The target is a DUF2267 domain-containing protein from a Planctomycetaceae bacterium.

Target sequence: MKATEIHERFAKAVGILVEEPGGIKDRLMIAFISQLSEIPVPVDLPEPFAAEFDSISFEIDSDGRRGDEGTVSKELKNISTDEASRIARRIYGLFLAMNNLQEFAVCT

Starting nanobody (VHH), numbered sequentially along the chain: EVQLVESGGGVVQPGGSLRLSCVASRINIKGRPLAWYRQTPGNQRDWLATITPGGKKFYADSVKGRFTVSRDNAKNTVYLQMNSLRPEDTALYYCRDLTNSYWGQGTLVTVSS

Structure prediction before any mutation:
């Protein structure tokens, strides 16, 4: 999967986190399932961004990474809203980091 | 204008089955994640299931093992197969496009003896 497509998926995930009604756990679930869950692991990003994405993916949906079905709701039931907010901030931080990679590419 | 049209709702006995359909027009569901929700009167809409563009499926705990989401991109249609229905499944069922947040008008499912 190309880095530009991965970046676009992150942009859409961040959009859902901002726009979707409901609590942060529901918003995180929808954002991950709809936009990020099909990004293959190991992800084709430079380190340390690849490791960060792989860690986020495992925290949200360890069962679903190996098959056609996931159980993201189980993992989210067991974490606090504060933990869910921290994961959402990590998604946003990775999105910003990818913007900086694109900025470097444009400058070359 | 974009439309999502749900159908297949009706009255069924407990333990019965129904298959809901959601036909999209003026958007192509290929490449779009689609979800099913339900709502009872006076309550918020509850997420039930999502199917990704690649066919990966996610379910709420309350319906996992009983409901199956599927898609047919050639027919521009998403399905919800509902088995082992319970009175608690009585609700208005909605289909939703998660890319642009389009909603259908809903199809009513009533589970009663």
């Amino acid at each position: 999967m190309k880095a530009t497509e991965i970046h676009e998926r992150f942009a859409k995930a961040v959009g859902i986190l901002v726009e979707e009604p409901g609590g942060i756990k529901d918003r995180l679930m929808i954002a991950f399932i709809s936009q990020l869950s099909e990004i293959p692991v190991p992800v084709d990003l430079p380190e340390p961004f690849a490791a960060e994405f792989d860690s986020i993916s495992f925290e949200i949906d360890s069962d679903g990474r190996r098959g056609d079905e996931g159980t993201v709701s189980k993992e989210l039931k067991n974490i606090s809203t504060d933990e869910a907010s921290r994961i959402a901030r990590r998604i946003y931080g990775l999105f910003l980091a990818m913007n900086n990679l694109q900025e470097f590419a444009v400058c070359t | 204008e974009v439309q999502l049209v749900e159908s297949g709702g009706g009255v069924v006995q407990p333990g019965g089955s129904l298959r809901l359909s959601c036909v999209a027009s003026r958007i192509n569901i290929k490449g779009r994640p689609l979800a099913w929700y339900r709502q009872t009167p006076g309550n918020q809409r509850d997420w039930l299931a999502t199917i990704t563009p690649g066919g990966k499926k996610f379910y709420a705990d309350s319906v996992k093992g009983r409901f199956t989401v599927s898609r047919d991109n050639a027919k521009n249609t998403v399905y919800l197969q509902m088995n082992s229905l319970r009175p608690e499944d009585t609700a208005l069922y909605y289909c939703r496009d998660l890319t642009n947040s389009y909603w259908g008008q809903g199809t009513l499912v009533t589970v009663s003896s």

Nothing here is measured in the lab: the structures and the effect of each edit are computed predictions.

The first mutant combines T50D and G55K in the binder's CDR2, and it ranks worse than the starting design. The edits replace a small polar side chain with an acid and a flexible glycine with a long lysine. Neither design settles into a reliable position on the target, so no contact can explain the drop. The starting design remains the parent sequence, the best so far and the one that receives the next edits.

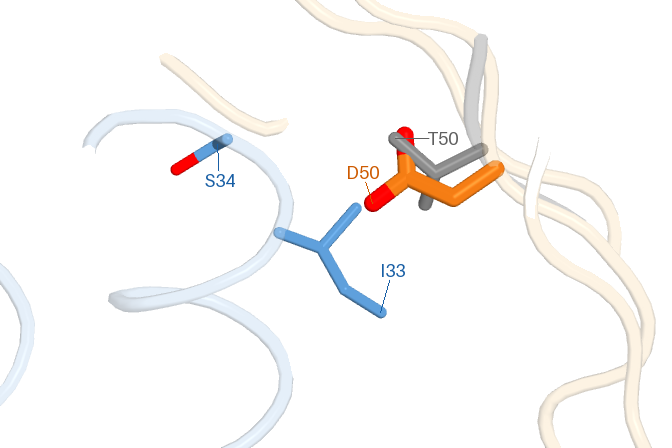
T50D near target I33 and S34, with the old side chain in gray, the new one in orange and the target's residues in blue. Throughout, dashed lines are the polar contacts of just the one model drawn; the description keeps to bonds found in a majority of the models.

R96P, in CDR3, is expected to reduce affinity. Proline removes a positive charge and restricts the backbone at the base of the loop. Either change could matter, but the binding mode is uncertain with both residues. R96 stays.

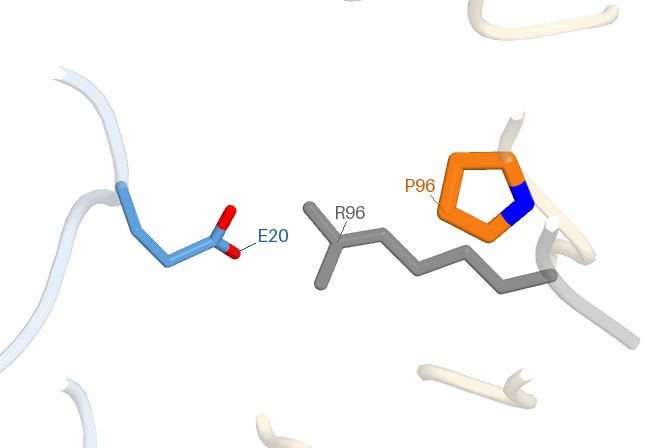
R96P, shown with target E20.

With G54H and K57T together in CDR2, predicted affinity is lower. The loop gains a ring where it had no side chain and loses a lysine's charge. There is still no dependable placement from which to judge either edit, and both are dropped.

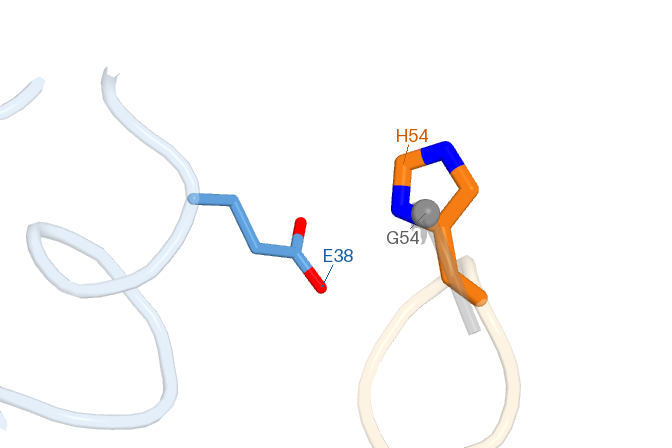
G54H, shown with target E38.

A mutant carrying K56N and F58Y ranks worse. These CDR2 edits shorten a lysine to a neutral amide and add a hydroxyl to an aromatic ring. Both new side chains can form hydrogen bonds, but the complex is too uncertain to identify any partners. The parent sequence is unchanged.

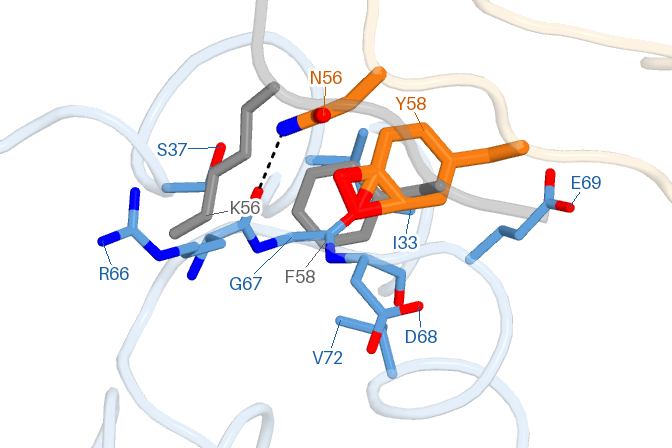
F58Y and K56N, with target I33, S37, R66 to E69 and V72.

The pair G54I and F58L is also expected to reduce affinity. It puts a branched hydrophobic residue in place of a CDR2 glycine and exchanges the ring at 58 for a smaller aliphatic group. The docking remains unresolved, the cost cannot be assigned to one edit, and neither is kept.

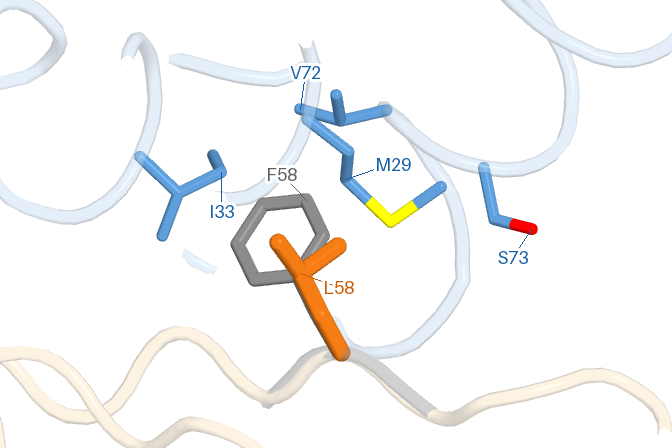
F58L near target M29, I33, V72 and S73, with the old binder laid onto the new pose.

T52I and G55I, made together, give lower predicted affinity. Both make CDR2 more hydrophobic, at the expense of a hydroxyl and some backbone freedom. The added nonpolar surface does not produce a well-defined complex, and the mutant is set aside.

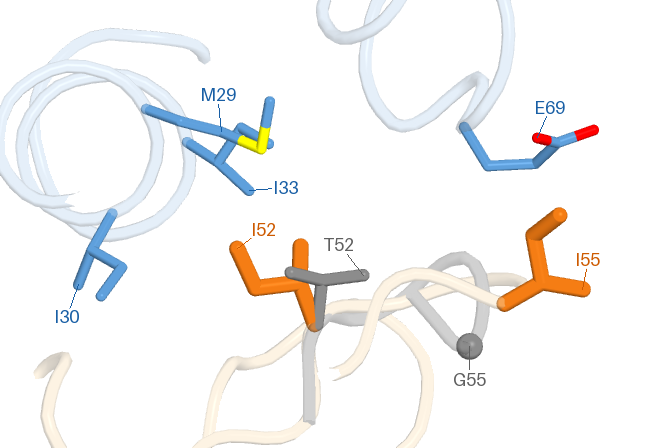
T52I and G55I near target M29, I30, I33 and E69, with the old binder laid onto the new pose.

K56Q on its own ranks worse than the parent sequence. Glutamine keeps much of lysine's reach in CDR2 while giving up its charge. With no trustworthy contacts for either residue, the reason is unclear, and the edit is not adopted.

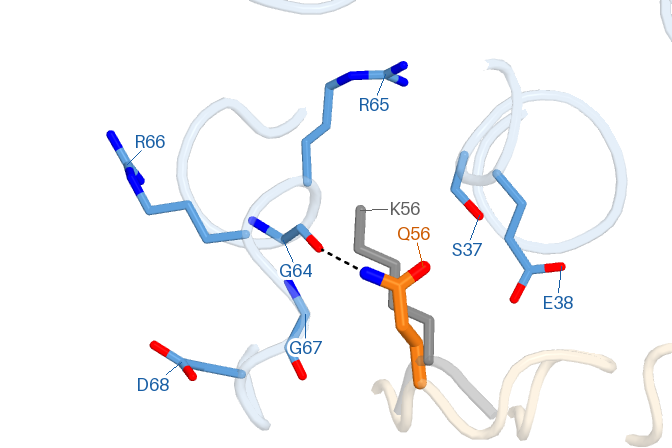
K56Q, with target S37, E38 and G64 to D68.

Y59K leaves predicted affinity about the same. Swapping an aromatic ring for a flexible cation at the end of CDR2 is a substantial chemical change, but the binder's position on the target is still undetermined. The parent sequence keeps Y59.

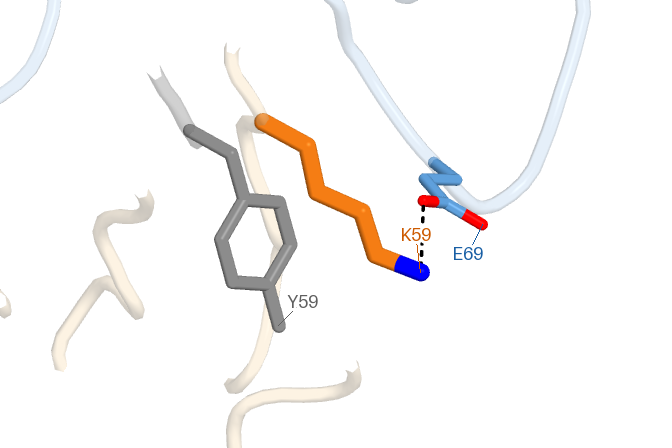
Y59K, shown with target E69.

For G55R, predicted affinity is lower, again without interpretable contacts. Lysine, isoleucine and now arginine at this CDR2 position have all appeared in mutants that rank worse, although only arginine is tested alone. One possible inference is that the loop needs glycine's backbone freedom here. G55 is retained.

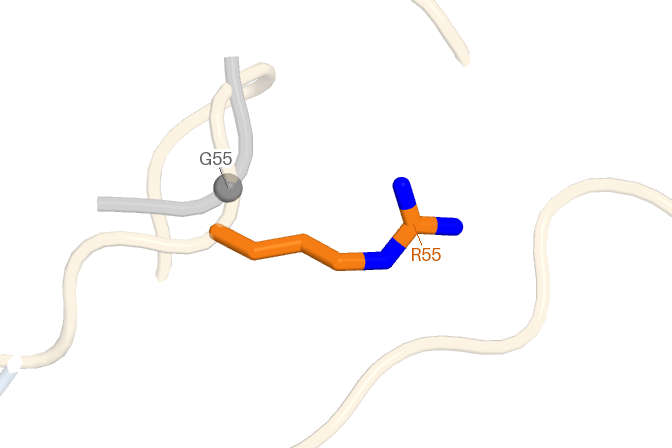
G55R, with no target residue close enough to be drawn.

R96F is expected to reduce affinity. Phenylalanine leaves the CDR3 backbone freer than proline does, yet both substitutions rank worse. Their shared loss of a long, positively charged side chain is a plausible cause, though these uncertain structures cannot confirm it. The arginine stays.

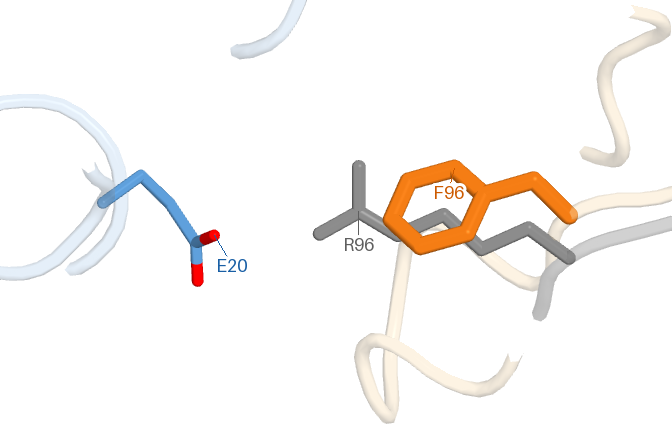
R96F, shown with target E20.

The T52R mutant ranks worse and is discarded. It replaces a compact CDR2 threonine with a much longer, charged residue. The binder again lacks a settled orientation, so there is no telling whether size, charge or the lost hydroxyl is responsible.

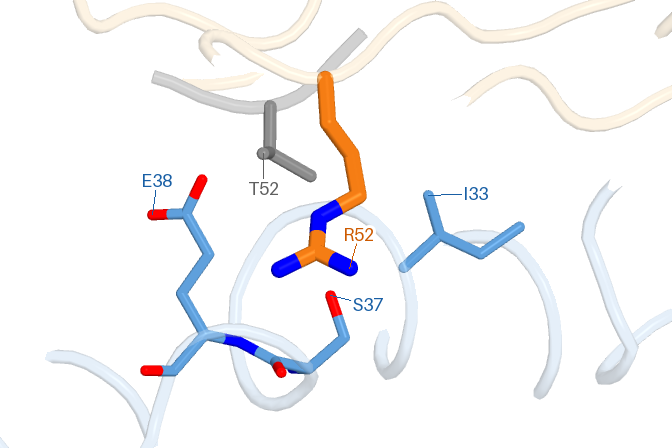
T52R, with target I33, S37 and E38.

Combining P53R with F58Y is expected to enhance affinity, and this mutant becomes the parent sequence. Unlike the starting design, it docks clearly enough for its CDR2 contacts to be read. Binder R53 lies against target R9, despite their like charges, and its backbone hydrogen-bonds to target E38. Binder Y58 rests against target I33, G70 and V72 and forms a hydrogen bond to target D61.

Tyrosine seems suited to this spot because it offers both a ring for the hydrophobic patch and a polar tip. Replacing proline also frees a backbone NH and may let the loop adopt a different shape. Neither edit can take the credit alone, and F58Y has already appeared, with K56N, in a mutant that ranks worse.

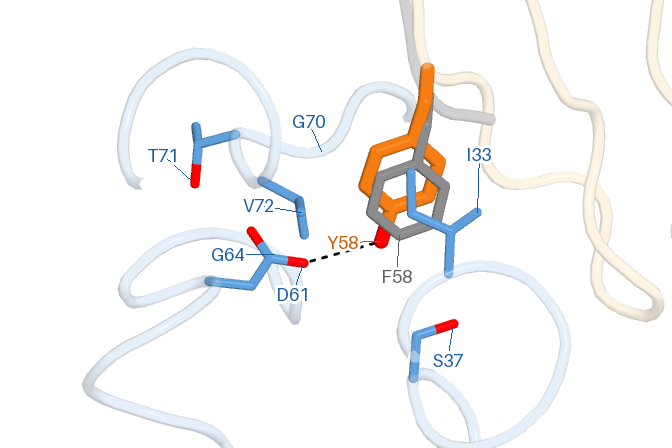
F58Y, with target I33, S37, D61, G64 and G70 to V72.

R53Y makes no appreciable difference to predicted affinity. The tyrosine still touches target R9 and also lies against E38. The like-charge pairing disappears, but so does the backbone hydrogen bond to E38. Elsewhere, binder K56 gains a hydrogen bond to the backbone of target S37 and binder Y58 comes into contact with S37, while binder K64 loses a salt bridge with target E69. These changes may offset one another. Position 53 appears to tolerate a large side chain with or without a charge, and the parent sequence keeps R53.

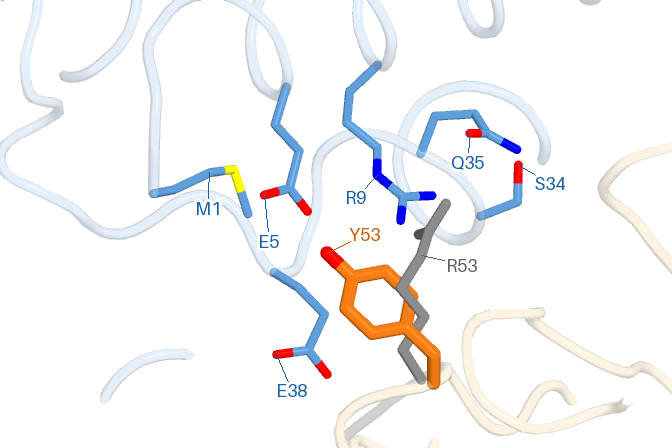
R53Y, with target M1, E5, R9, S34, Q35 and E38.

Predicted affinity is higher with K57L in CDR2 and T99D in CDR3. Binder T99 only grazes target K12 and Q35, whereas D99 sits against K12, forms a salt bridge with it and hydrogen-bonds to Q35. A short acidic side chain is a natural match for this lysine and amide. Position 57 interacts through its main chain: K57 bonds to the backbones of target D68 and G70, and L57 keeps only the bond to G70.

The interface also shifts elsewhere. Binder framework residue Q44 gains a hydrogen bond to the backbone of target G22. Binder T52 loses its contact with target E38, R53 loses its backbone bond to E38, and K56 no longer touches target E69. The new salt bridge is a tempting explanation for the gain, but the edits are not tested separately. Both enter the parent sequence.

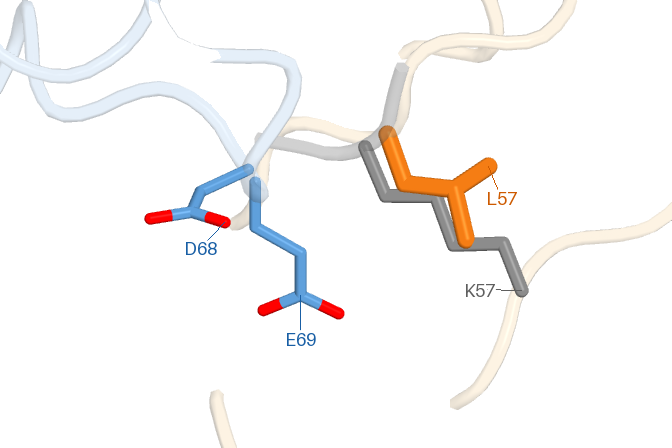
K57L, with target D68 and E69.

K56Q, made in this new background, ranks better and is carried forward. Binder K56 hydrogen-bonds to the backbone of target G64. Q56 instead bonds to the backbone of G67 in the same target loop and nestles against R66, where a neutral amide may be more comfortable than another positive charge. Binder R53 recovers its backbone bond to target E38, and binder R96 gains a salt bridge with target E19, while Y58 loses contact with target G70.

The same edit ranks worse in the starting design, so glutamine is not simply the better residue at 56. Its benefit probably depends on the intervening edits having placed CDR2 beside this target loop.

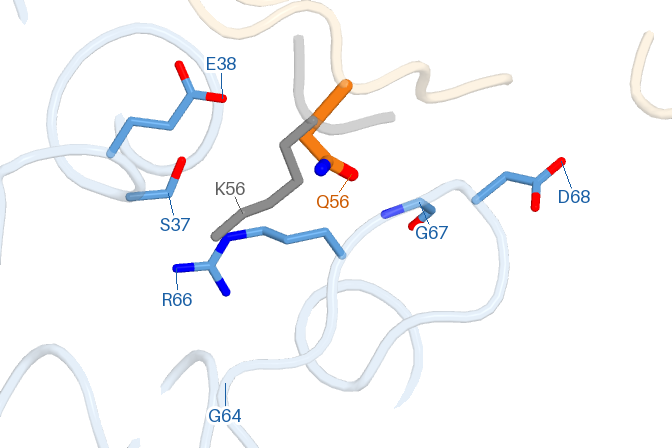
K56Q, with target S37, E38, G64 and R66 to D68.

N28D in CDR1 plus G54K in CDR2 ranks about level with the parent sequence. Binder position 28 has no lasting contact with the target as either asparagine or aspartate. K54 preserves the backbone hydrogen bond that G54 makes to target E38 and adds contact with that residue, but forms no salt bridge. Neither edit is kept.

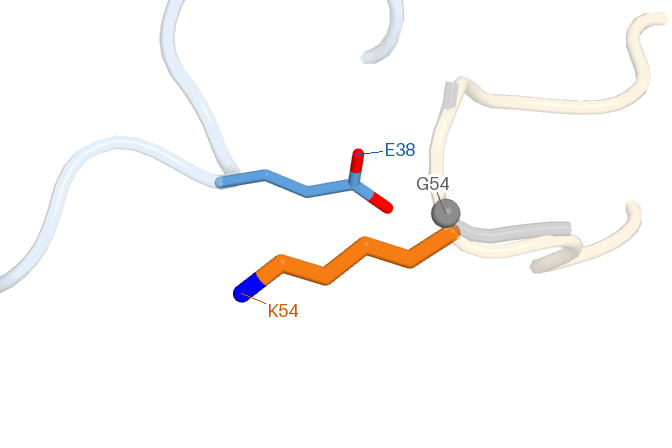
G54K from the N28D and G54K mutant, shown with target E38.

Pairing L34M with G54K also leaves predicted affinity essentially unchanged. At binder position 34 in CDR1, neither leucine nor methionine consistently reaches the target. K54 again lies against target E38 and holds the backbone bond. The parent sequence stays as it is.

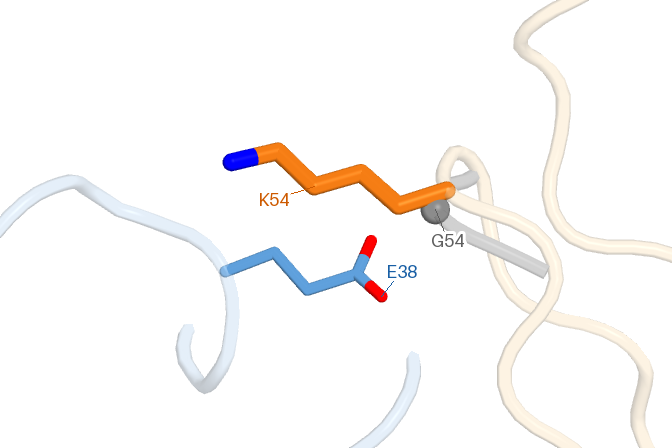
G54K from the L34M and G54K mutant, shown with target E38.

G54K alone ranks about the same as the parent sequence and is not adopted. The backbone bond to target E38 persists, and both K54 and binder T52 gain contact with E38 without a predicted benefit. This suggests that the two CDR1 edits are close to neutral too, and that a lysine need not help just because it sits beside an acid.

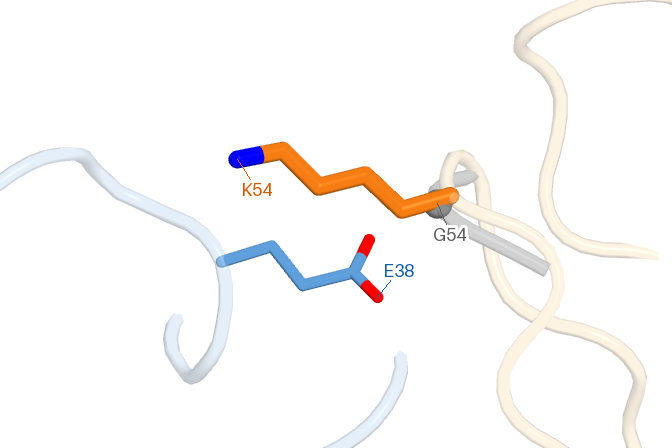
G54K as a single edit, shown with target E38.

The best design overall carries P53R, K56Q, K57L, F58Y and T99D. It ranks far better than the starting design, and its interface is predicted with moderate confidence.

Final sequence: EVQLVESGGGVVQPGGSLRLSCVASRINIKGRPLAWYRQTPGNQRDWLATITRGGQLYYADSVKGRFTVSRDNAKNTVYLQMNSLRPEDTALYYCRDLDNSYWGQGTLVTVSS

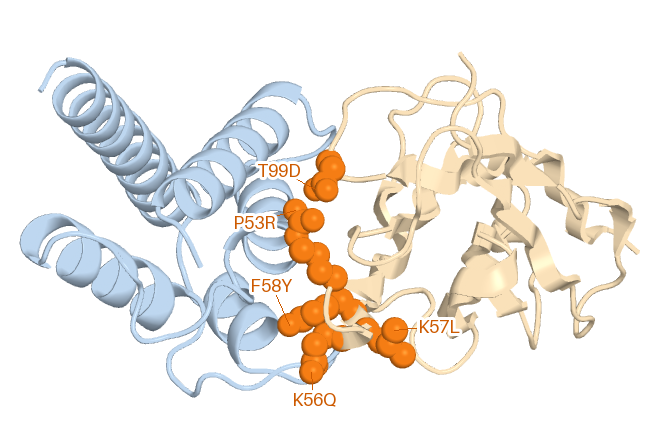
The whole final complex, with the target in pale blue, the binder in pale orange and the side chains that differ from the start as orange spheres.

The predictions favor a binder that covers the target's helical patch at M29, I30, I33 and S34 with mostly nonpolar side chains. Binder W47 meets M29 and I30, T50 and Y58 meet I33, L98 meets I30 and S34, and P33 meets S34. Around this patch, the modelled interface pairs complementary charges: binder D99 with target K12, R96 with E19 and E20, and framework D61 with K77. Framework Y37 and Q44 add hydrogen bonds to target E20 and the backbone of G22, although the framework positions are untested by edits.

In CDR2, the favored arrangement surrounds target E38 with hydrogen bonds from binder T52 and the backbone at 53 and 54. Position 53 accepts arginine or tyrosine, and tyrosine at 58 is part of the best combination. Once the loop is docked, neutral glutamine is preferred to lysine at 56, beside target R66 and G67.

The predictions argue against replacing R96 with a nonpolar residue, or T52 and G55 with bulky ones, with the caveat that those results come from a binder whose position is uncertain. Lysine at 54 and the edits tried in CDR1 bring no expected gain. An edit that ranks worse before the binder has a defined position can be worth trying again once it has one.